User: The target is ribonuclease HI from Haloquadratum walsbyi J07HQW2.

Target sequence: MITVYTDGSVDPAEQEAGIGWILTDATGEEITHNSRIEYRESTSAEWLGVIHALSWIATHRDTDRVMIHTDSNSLAEVADGKSTPTAQSTHRWYGRFRKLTTYFDTVRVHSIASAHNRKADRLARTAYRN

Starting nanobody: QVQLVESGGGSVQAGGSLRLSCAASGSIDDDIDFGWFRQAPGKEREGVAALLSIIGLTYYADSVKGRFTVSLDNAKNTVYLQMNSLKPEDTALYYCAAGDVLRALKKRRGVYVYWGQGTQVTVSA

Predicted structure:
């Protein structure tokens, strides 16, 4: 099983956005990533963080089970099927997420407190800051 | 509804470089992905490189990693493949692809991908 902590970060004033994640693979190896993305509102940045992580796993690892931790309650509820996307952009990201889950037997998305997601948040912010 | 036109193929000696271009036109979602595939005579088409454009993730086949670079010019809707340190084994018809490129790379069913006509790359010893 692969476990990932993900986050997105935006700066509306500077029109900057980034994503970050920390992955622990089945051998216990830790891999981190951050990258700048095209500016979008914060919910989209959080989804794109999840999408990037799953896309990376699908192309670089051979695993059946993925656990994703996010500090976004709304994202976790949509991904778990407990809530329906309300924004048009969330419909698009959910659609792409659903296609990605077909590469795995199980993808779980759990909501966690922001205090427990600080490293992923820092990675996302530093993607677009000096 | 996406049209893809490749260019930049040709003949080069081993160790040389080529840059392939793929101009995309039509109306598509801004989260569409791009990829480069190739097919040598008598072989199956294989994935070479991909760019998951909305998230900026790049993928390279092991055989080309470190030698090829995929990039996108959003202003021109043009995806490029810079091919350096070319080998005779790189000789193939190269296709640009747009759409569900990741699913095509993993040879999954239910793939919806637009294809270009292909451009020939020939690398002589």
């Amino acid at each position: 099983m692969i476990t990932v902590y993900t986050d997105g970060s935006v700066d509306p004033a500077e029109q900057e956005a980034g994503i970050g994640w920390i992955l622990t693979d089945a051998t216990g190896e830790e891999i981190t990533h951050n990258s700048r993305i095209e500016y979008r509102e914060s919910t989209s940045a959080e989804w794109l963080g999840v999408i990037h992580a799953l896309s990376w796993i699908a192309t670089h690892r051979d695993t059946d089970r993925v656990m994703i931790h996010t500090d976004s309650n709304s994202l976790a509820e949509v991904a778990d099927g407990k809530s329906t996307p309300t924004a048009q952009s969330t419909h698009r990201w959910y659609g792409r997420f659903r296609k990605l889950t077909t590469y795995f037997d199980t993808v779980r998305v759990h909501s966690i407190a922001s205090a427990h997601n600080r490293k992923a948040d820092r990675l996302a912010r530093t993607a677009y800051r000096n | 509804q996406v049209q893809l036109v490749e260019s930049g193929g040709g003949s080069v000696q081993a160790g040389g470089s080529l840059r392939l271009s793929c101009a995309a036109s039509g109306s598509i979602d801004d989260d569409i992905d791009f990829g480069w595939f190739r097919q040598a005579p008598g072989k199956e088409r294989e994935g070479v490189a991909a760019l998951l454009s909305i998230i900026g993730l790049t993928y390279y086949a092991d055989s080309v990693k470190g030698r090829f670079t995929v990039s996108l010019d959003n202003a021109k809707n043009t995806v490029y493949l810079q091919m350096n340190s070319l080998k005779p084994e790189d000789t193939a018809l190269y296709y640009c692809a747009a759409g569900d490129v990741l699913r095509a790379l993993k040879k999954r069913r239910g793939v919806y991908v637009y294809w270009g006509q292909g451009t020939q790359v020939t690398v002589s010893a």

Advisor: Every structure and change in binding described here is predicted, not measured.

User: Numbering each chain sequentially, is L57F in CDR2 an improvement over the starting nanobody?

Advisor: No, it's predicted to be on par, so the start remains the working design. Binder Leu57 rests against the target's helical His52, Ser55 and Trp56. The larger phenylalanine keeps these partners and reaches target Thr59. Elsewhere, binder Leu102 gains target Ser55, while binder Ile54 loses target Leu48.

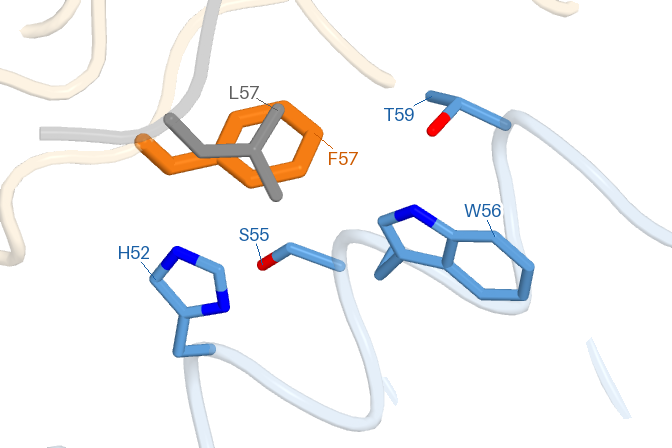
L57F, with the old side chain gray, the new one orange, and target His52, Ser55, Trp56 and Thr59 blue. Each close-up shows one of several predicted models, with close polar atoms joined by dashes; the text goes by what most predictions agree on, which may be fewer bonds.

User: Any binding benefit from L102I in CDR3?

Advisor: Yes, a predicted benefit, and the swap joins the working design. Both side chains lie against target Tyr103, but now binder Asp100 hydrogen-bonds to that tyrosine and binder Arg103 packs against it. Isoleucine branches closer to the backbone, which may settle the loop around the ring. Binder Ile54 meanwhile loses target Arg40 and Leu48.

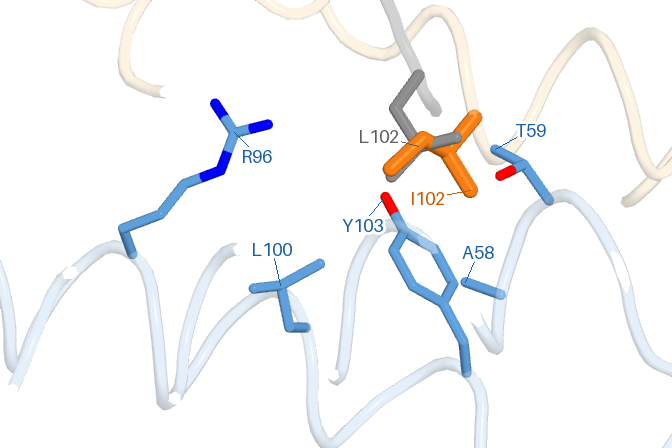
L102I near target Ala58, Thr59, Leu100 and Tyr103.

User: Does a variant with D30E, D33A, I54L and Y59S bind less well than the working design?

Advisor: Yes, far less well in the prediction, so it is dropped. In CDR1, Asp30 grazes target Arg92 and Asp33 forms a salt bridge with target Arg96. In CDR2, Ile54 meets target Trp93 and Arg96, and Tyr59 meets target Thr59. The variant has no reliable placement, and no single swap can be blamed.

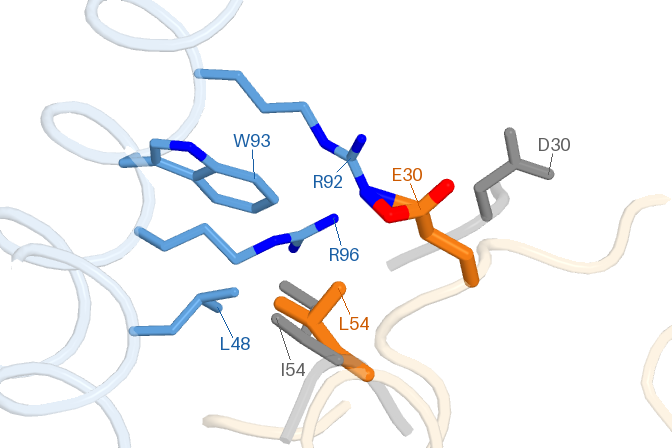
I54L and D30E near target Leu48, Arg92, Trp93 and Arg96.

User: Will the target be bound less tightly after I55V in CDR2?

Advisor: No, it's predicted to be bound more tightly, and Val55 is carried forward. Valine keeps isoleucine's contacts with target Ile51 and His52 despite being a carbon smaller. That may let the binder seat better: its Asp100 now packs against target Tyr103, and its Ile102 and Lys106 against target Ala58.

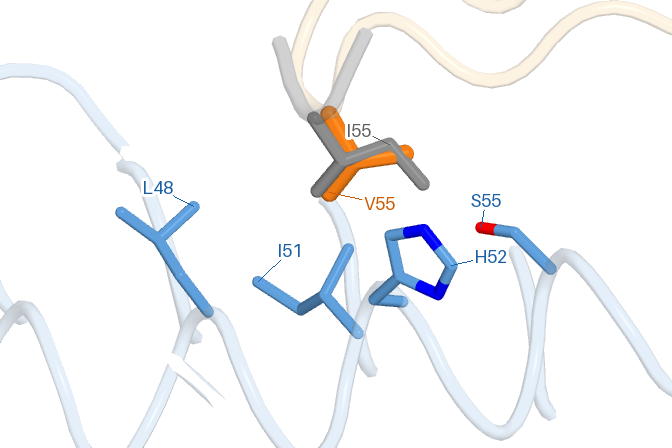
I55V beside target Leu48, Ile51, His52 and Ser55.

User: Should R109P in CDR3 be considered a downgrade?

Advisor: No, it's computed as essentially a lateral move, and isn't adopted. Neither residue touches the target steadily, and the loop seems to tolerate losing the charge and gaining proline's rigidity.

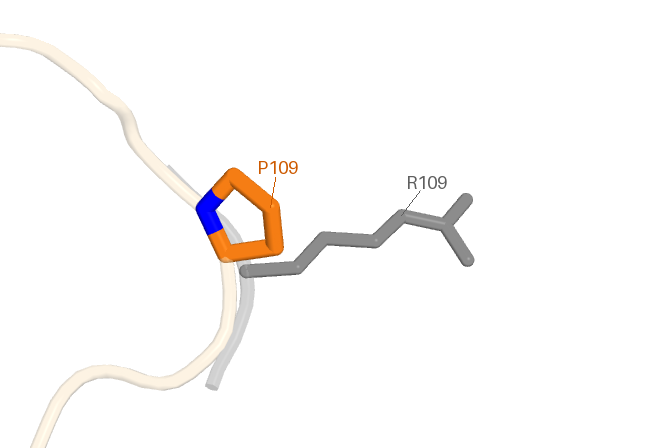
R109P, with no target residue close enough to draw.

User: What happens to binding with V101I in CDR3?

Advisor: Predicted binding is roughly unchanged, so Val101 stays. Neither side chain has a lasting target contact. A backbone hydrogen bond appears between binder Asp31 and target Arg96, without evident benefit.

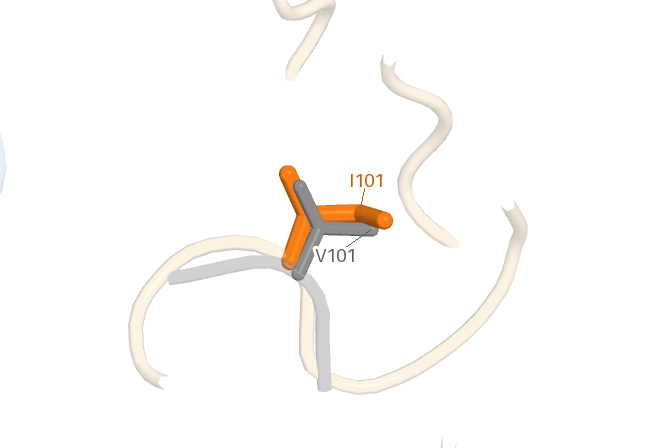
V101I, with no target residue near enough to show.

User: Is D33T in CDR1 an improvement?

Advisor: No, it's a large predicted step backward, and Asp33 stays. Threonine still hydrogen-bonds to target Arg96, but being neutral, it cannot replace aspartate's salt bridge, which suggests that the charge matters. Binder Asp31 also loses its salt bridge to target Arg92, and binder Ile54 comes off target Arg96.

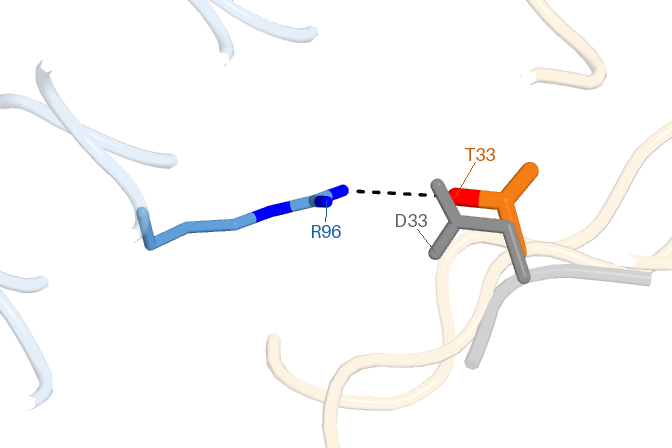
D33T beside target Arg96.

User: Any benefit from V55L in CDR2?

Advisor: None. It's a predicted liability, so Val55 remains. Valine touches target Ile51 and His52, whereas leucine keeps His52 but trades Ile51 for target Ile37 and Leu48. Binder Ile54 also loses target Trp93. With valine ahead of both isoleucine and leucine, this spot seems to suit a compact hydrophobic side chain.

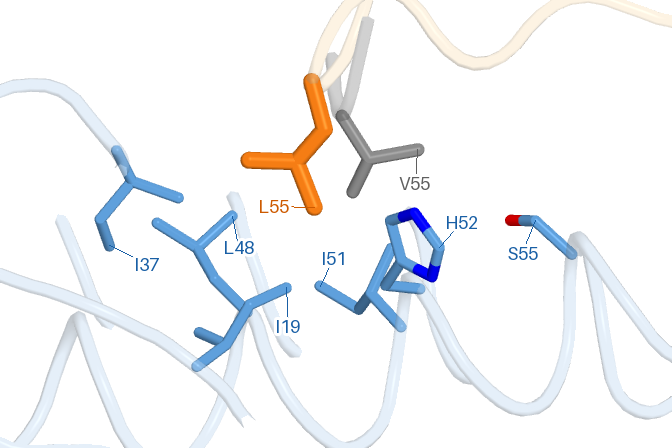
V55L among target Ile37, Leu48, Ile51 and His52.

User: Does a CDR3 variant with D100E, I102L, L105F and R108Y bind less well?

Advisor: Yes, it's modelled as binding far less well, and is set aside. Binder Asp100 contacts target Lys99 and hydrogen-bonds to target Tyr103, but the longer glutamate holds neither. Binder Phe105 loses leucine's light touch on target Thr59. Binder Leu102 adds that threonine, and binder Tyr108 lies more fully against target Tyr103 than arginine does. This trial cannot apportion the loss among the swaps.

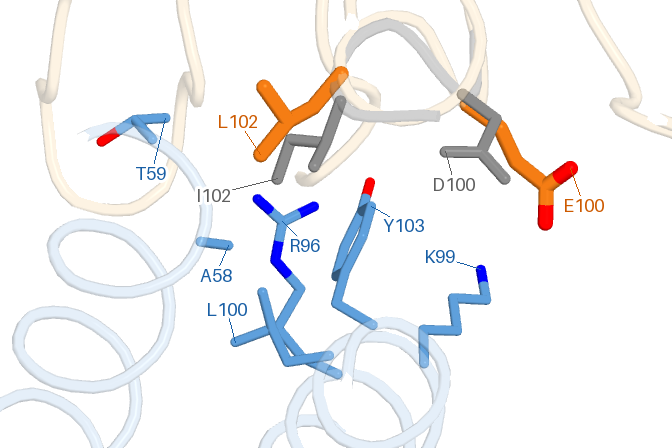
I102L and D100E near target Ala58, Thr59, Lys99 and Tyr103.

User: Will the target be held less tightly after T58S in CDR2?

Advisor: No, about as tightly by prediction, and the working design is unchanged. Binder Thr58 only brushes target His60, and serine, a methyl group smaller, has no steady partner. Binder Leu57 also slips off target His52, at no apparent cost.

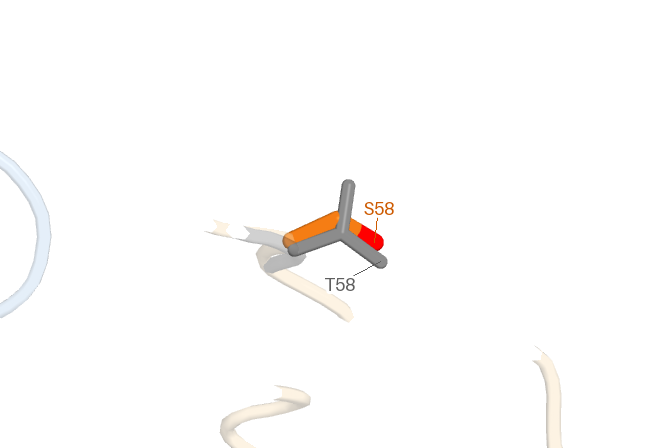
T58S, with no target residue close enough to draw.

User: Should D33Y in CDR1 count as a downgrade?

Advisor: Yes, a large predicted downgrade, so it isn't kept. Tyrosine gives up the salt bridge with target Arg96 to pack against and hydrogen-bond with target Ser55. Binder Asp30 and Asp31 gain salt bridges to target Arg92 and Arg96, respectively, but binder Ile54 and Val55 each lose some packing. Nearby acids apparently cannot stand in for Asp33.

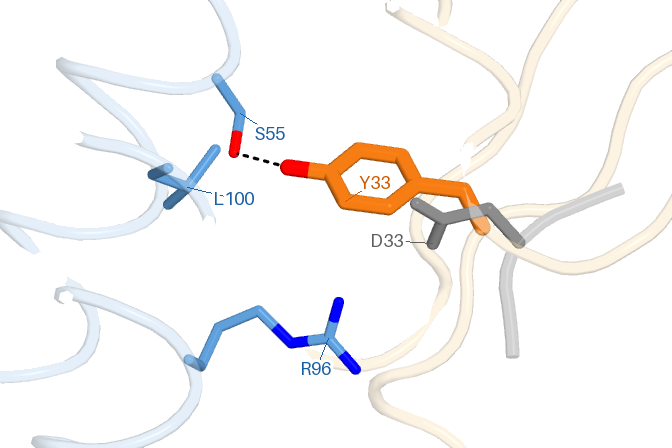
D33Y near target Ser55, Arg96 and Leu100.

User: What happens if we go with I102L, restoring the original CDR3 residue?

Advisor: Predicted binding gets weaker, so Ile102 stays. Either isomer touches target Ala58 and Tyr103, but with leucine, binder Asp100 no longer packs against that tyrosine, although binder Arg103 and Lys106 gain contacts with it. As in the L102I trial, isoleucine seems to help by positioning its neighbors.

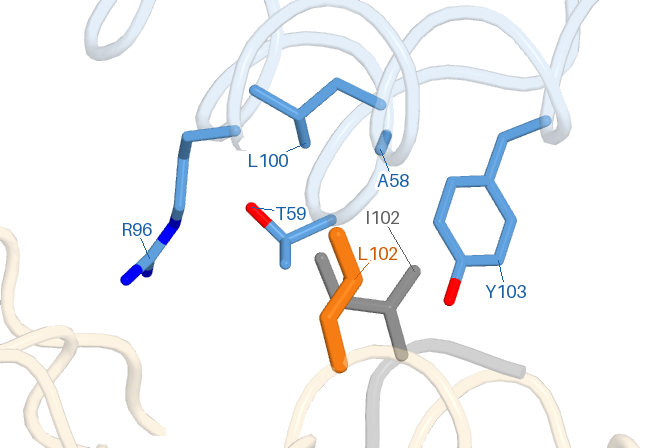
I102L near target Ala58, Thr59, Leu100 and Tyr103.

User: Is the combination of G56S, K106R, R109P and V111A an improvement?

Advisor: Yes, a predicted improvement, and all four enter the working design. In CDR3, Lys106 touches target Ala58 and hydrogen-bonds to its backbone. Arginine's broader guanidinium group offers more donors, and Arg106 bonds to the backbones of target Ala58, Arg61 and Tyr103 while resting against that tyrosine. Binder Ile102 loses target Ala58. Binder positions 56 in CDR2 and 109 and 111 in CDR3 have no steady target contact before or after. K106R is thus the likeliest contributor, though no trial isolates it.

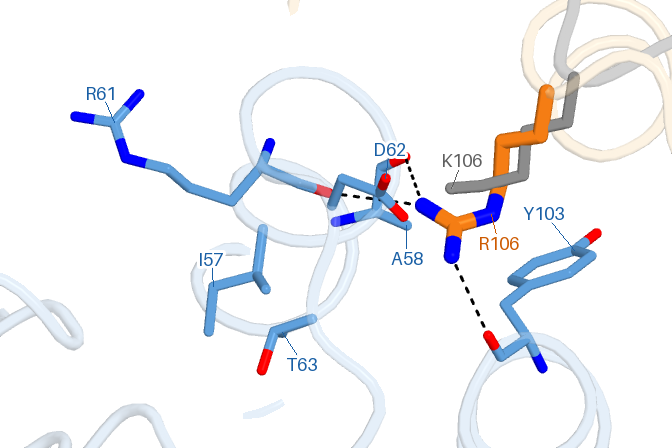
K106R among target Ala58, Arg61, Thr63 and Tyr103.

User: Any benefit from D33E, L52F, L57N and D100V together?

Advisor: None. The set is a severe predicted liability and is discarded. Beforehand, binder Asp33 and Asp100 pair with target Arg96 and Lys99, while CDR2's Leu52 and Leu57 cover the target helix around Ser55. The swaps lengthen one acid, remove the other, and make one leucine position bulkier and the other polar. No dependable complex emerges to show which matters most.

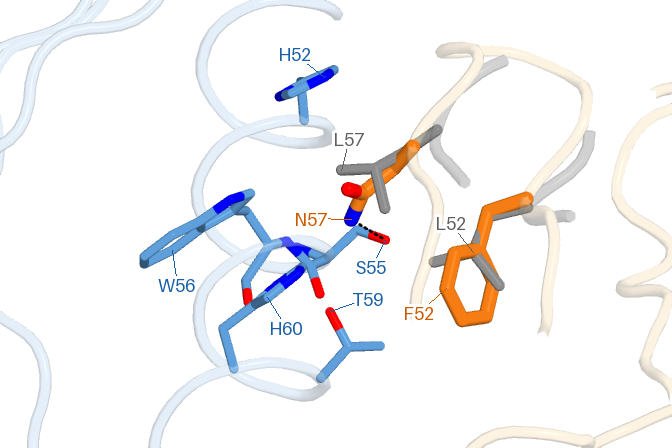
L57N and L52F near target His52, Ser55, Trp56 and Thr59.

User: Does a variant with D31K, L52F, I102L and R103Y bind less well?

Advisor: Yes, far less well by prediction, and it isn't adopted. Reversing the charge at binder position 31 moves its salt bridge from target Arg92 to Glu38. Binder residue 52 shifts from target Ser55 to Thr59, and binder residue 102 from target Tyr103 to Ala58. R103Y removes a positive charge near target Lys99, yet binder Asp100 and Arg106 both lose hydrogen bonds to target Tyr103. I102L is unfavorable alone, but the other swaps' shares are unknown.

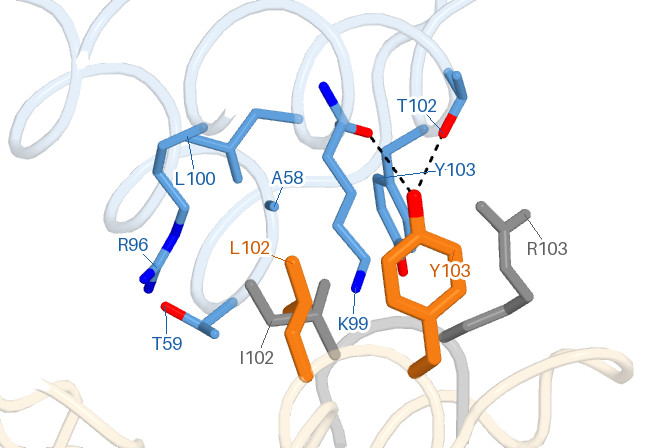
I102L and R103Y near target Ala58, Lys99, Thr102 and Tyr103.

User: Will the target be bound less tightly after D31I, L52F, L57D and R103L?

Advisor: Yes, much less tightly according to the prediction, so the working design stands. The binder gives up the acid that pairs with target Arg92 and the arginine that hydrogen-bonds to target Thr102. Its leucines against target Ser55 become a bulky ring and a charge that could be costly to bury. Any of these might contribute, but the variant can't be placed with confidence.

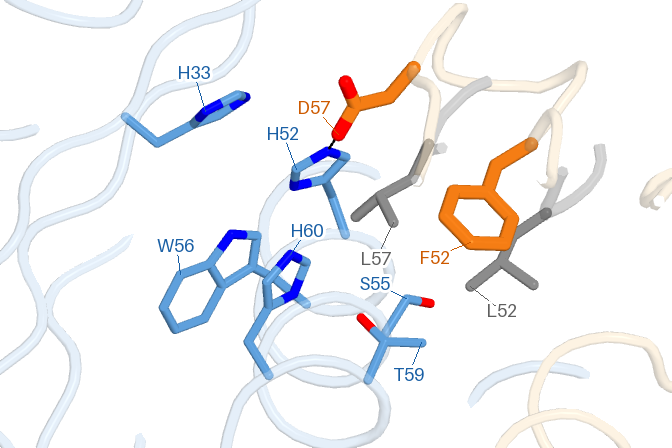
L57D and L52F near target His52, Ser55, Trp56 and His60.

User: Should D33I, I54R, L57R and D100L together be considered a downgrade?

Advisor: Yes, a major computed downgrade, and none is kept. Hydrophobic residues replace the acids paired with target Arg96 and Lys99, while arginines replace the hydrophobic residues against target Trp93 and Trp56. That plausibly mismatches both kinds of surface, but the modelled arrangement is too uncertain to give new contacts or single out a swap.

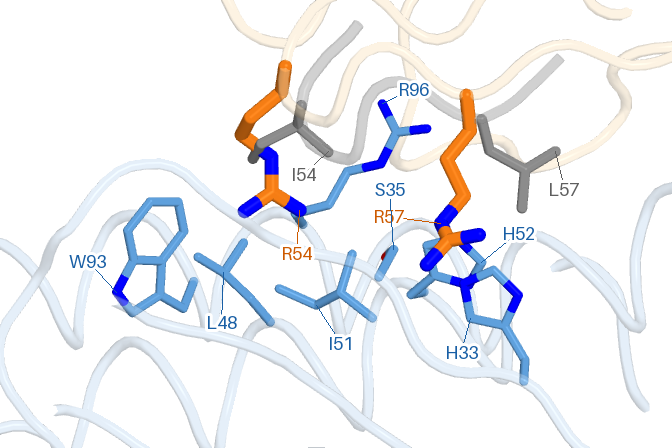
L57R and I54R laid onto the earlier design's pose, near target Leu48, His52, Trp93 and Arg96.

User: What happens to binding with L105I in CDR3?

Advisor: It's predicted to get much weaker, so Leu105 stays. Leucine only skims target Thr59, and isoleucine has no steady contact, while binder Asp100 and Ile102 gain packing against target Lys99 and Thr59, respectively. These contacts don't explain so large a loss.

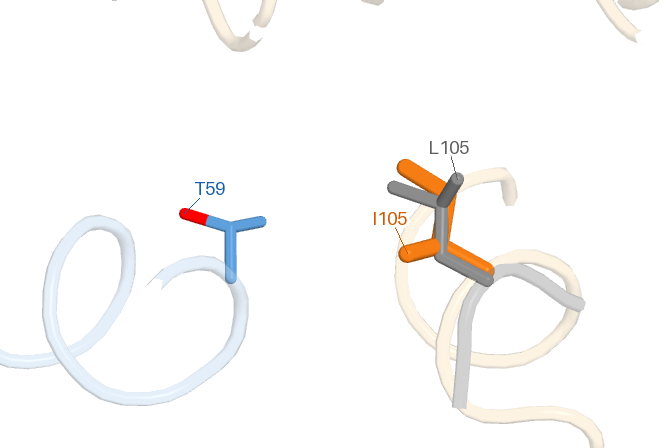
L105I beside target Thr59.

User: Which design comes out best overall?

Advisor: The working design carrying I55V, G56S, L102I, K106R, R109P and V111A. It is predicted to bind far better than the start, and its interface is modelled with confidence.

Final sequence: QVQLVESGGGSVQAGGSLRLSCAASGSIDDDIDFGWFRQAPGKEREGVAALLSIVSLTYYADSVKGRFTVSLDNAKNTVYLQMNSLKPEDTALYYCAAGDVIRALRKRPGAYVYWGQGTQVTVSA

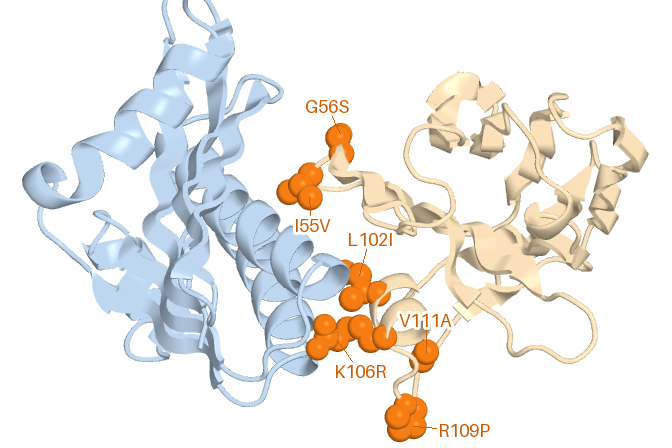
The whole final complex, with the target pale blue, the binder pale orange, and side chains that differ from the start as orange spheres.

User: What does this target want from a binder?

Advisor: The predictions favor acids facing a positively charged helix: binder Asp31, Asp33 and Asp100 pair with target Arg92, Arg96 and Lys99, respectively. The evidence is clearest for Asp33, since the other two change only in combinations.

In CDR2, they favor hydrophobic packing. A compact Val55 suits target Ile51 and His52, while binder position 57 accepts leucine or phenylalanine against target His52, Ser55 and Trp56. Binder Leu52, Ile54 and Tyr59 extend the patch to target Ser55, Trp93 and Thr59, though none is tested alone.

In CDR3, they favor surrounding target Tyr103 with the binder's Asp100, beta-branched Ile102, Arg103 and Arg106, the last also offering hydrogen bonds to the target's backbone.

They argue against neutralizing binder Asp33, placing leucine at binder position 55 or 102, or exchanging binder Leu105 for isoleucine. Combinations that strip the binder's acids while making its hydrophobic patch polar or charged also fare poorly. The single swaps at binder positions 58, 101 and 109, which have little or no target contact, leave predicted binding about the same.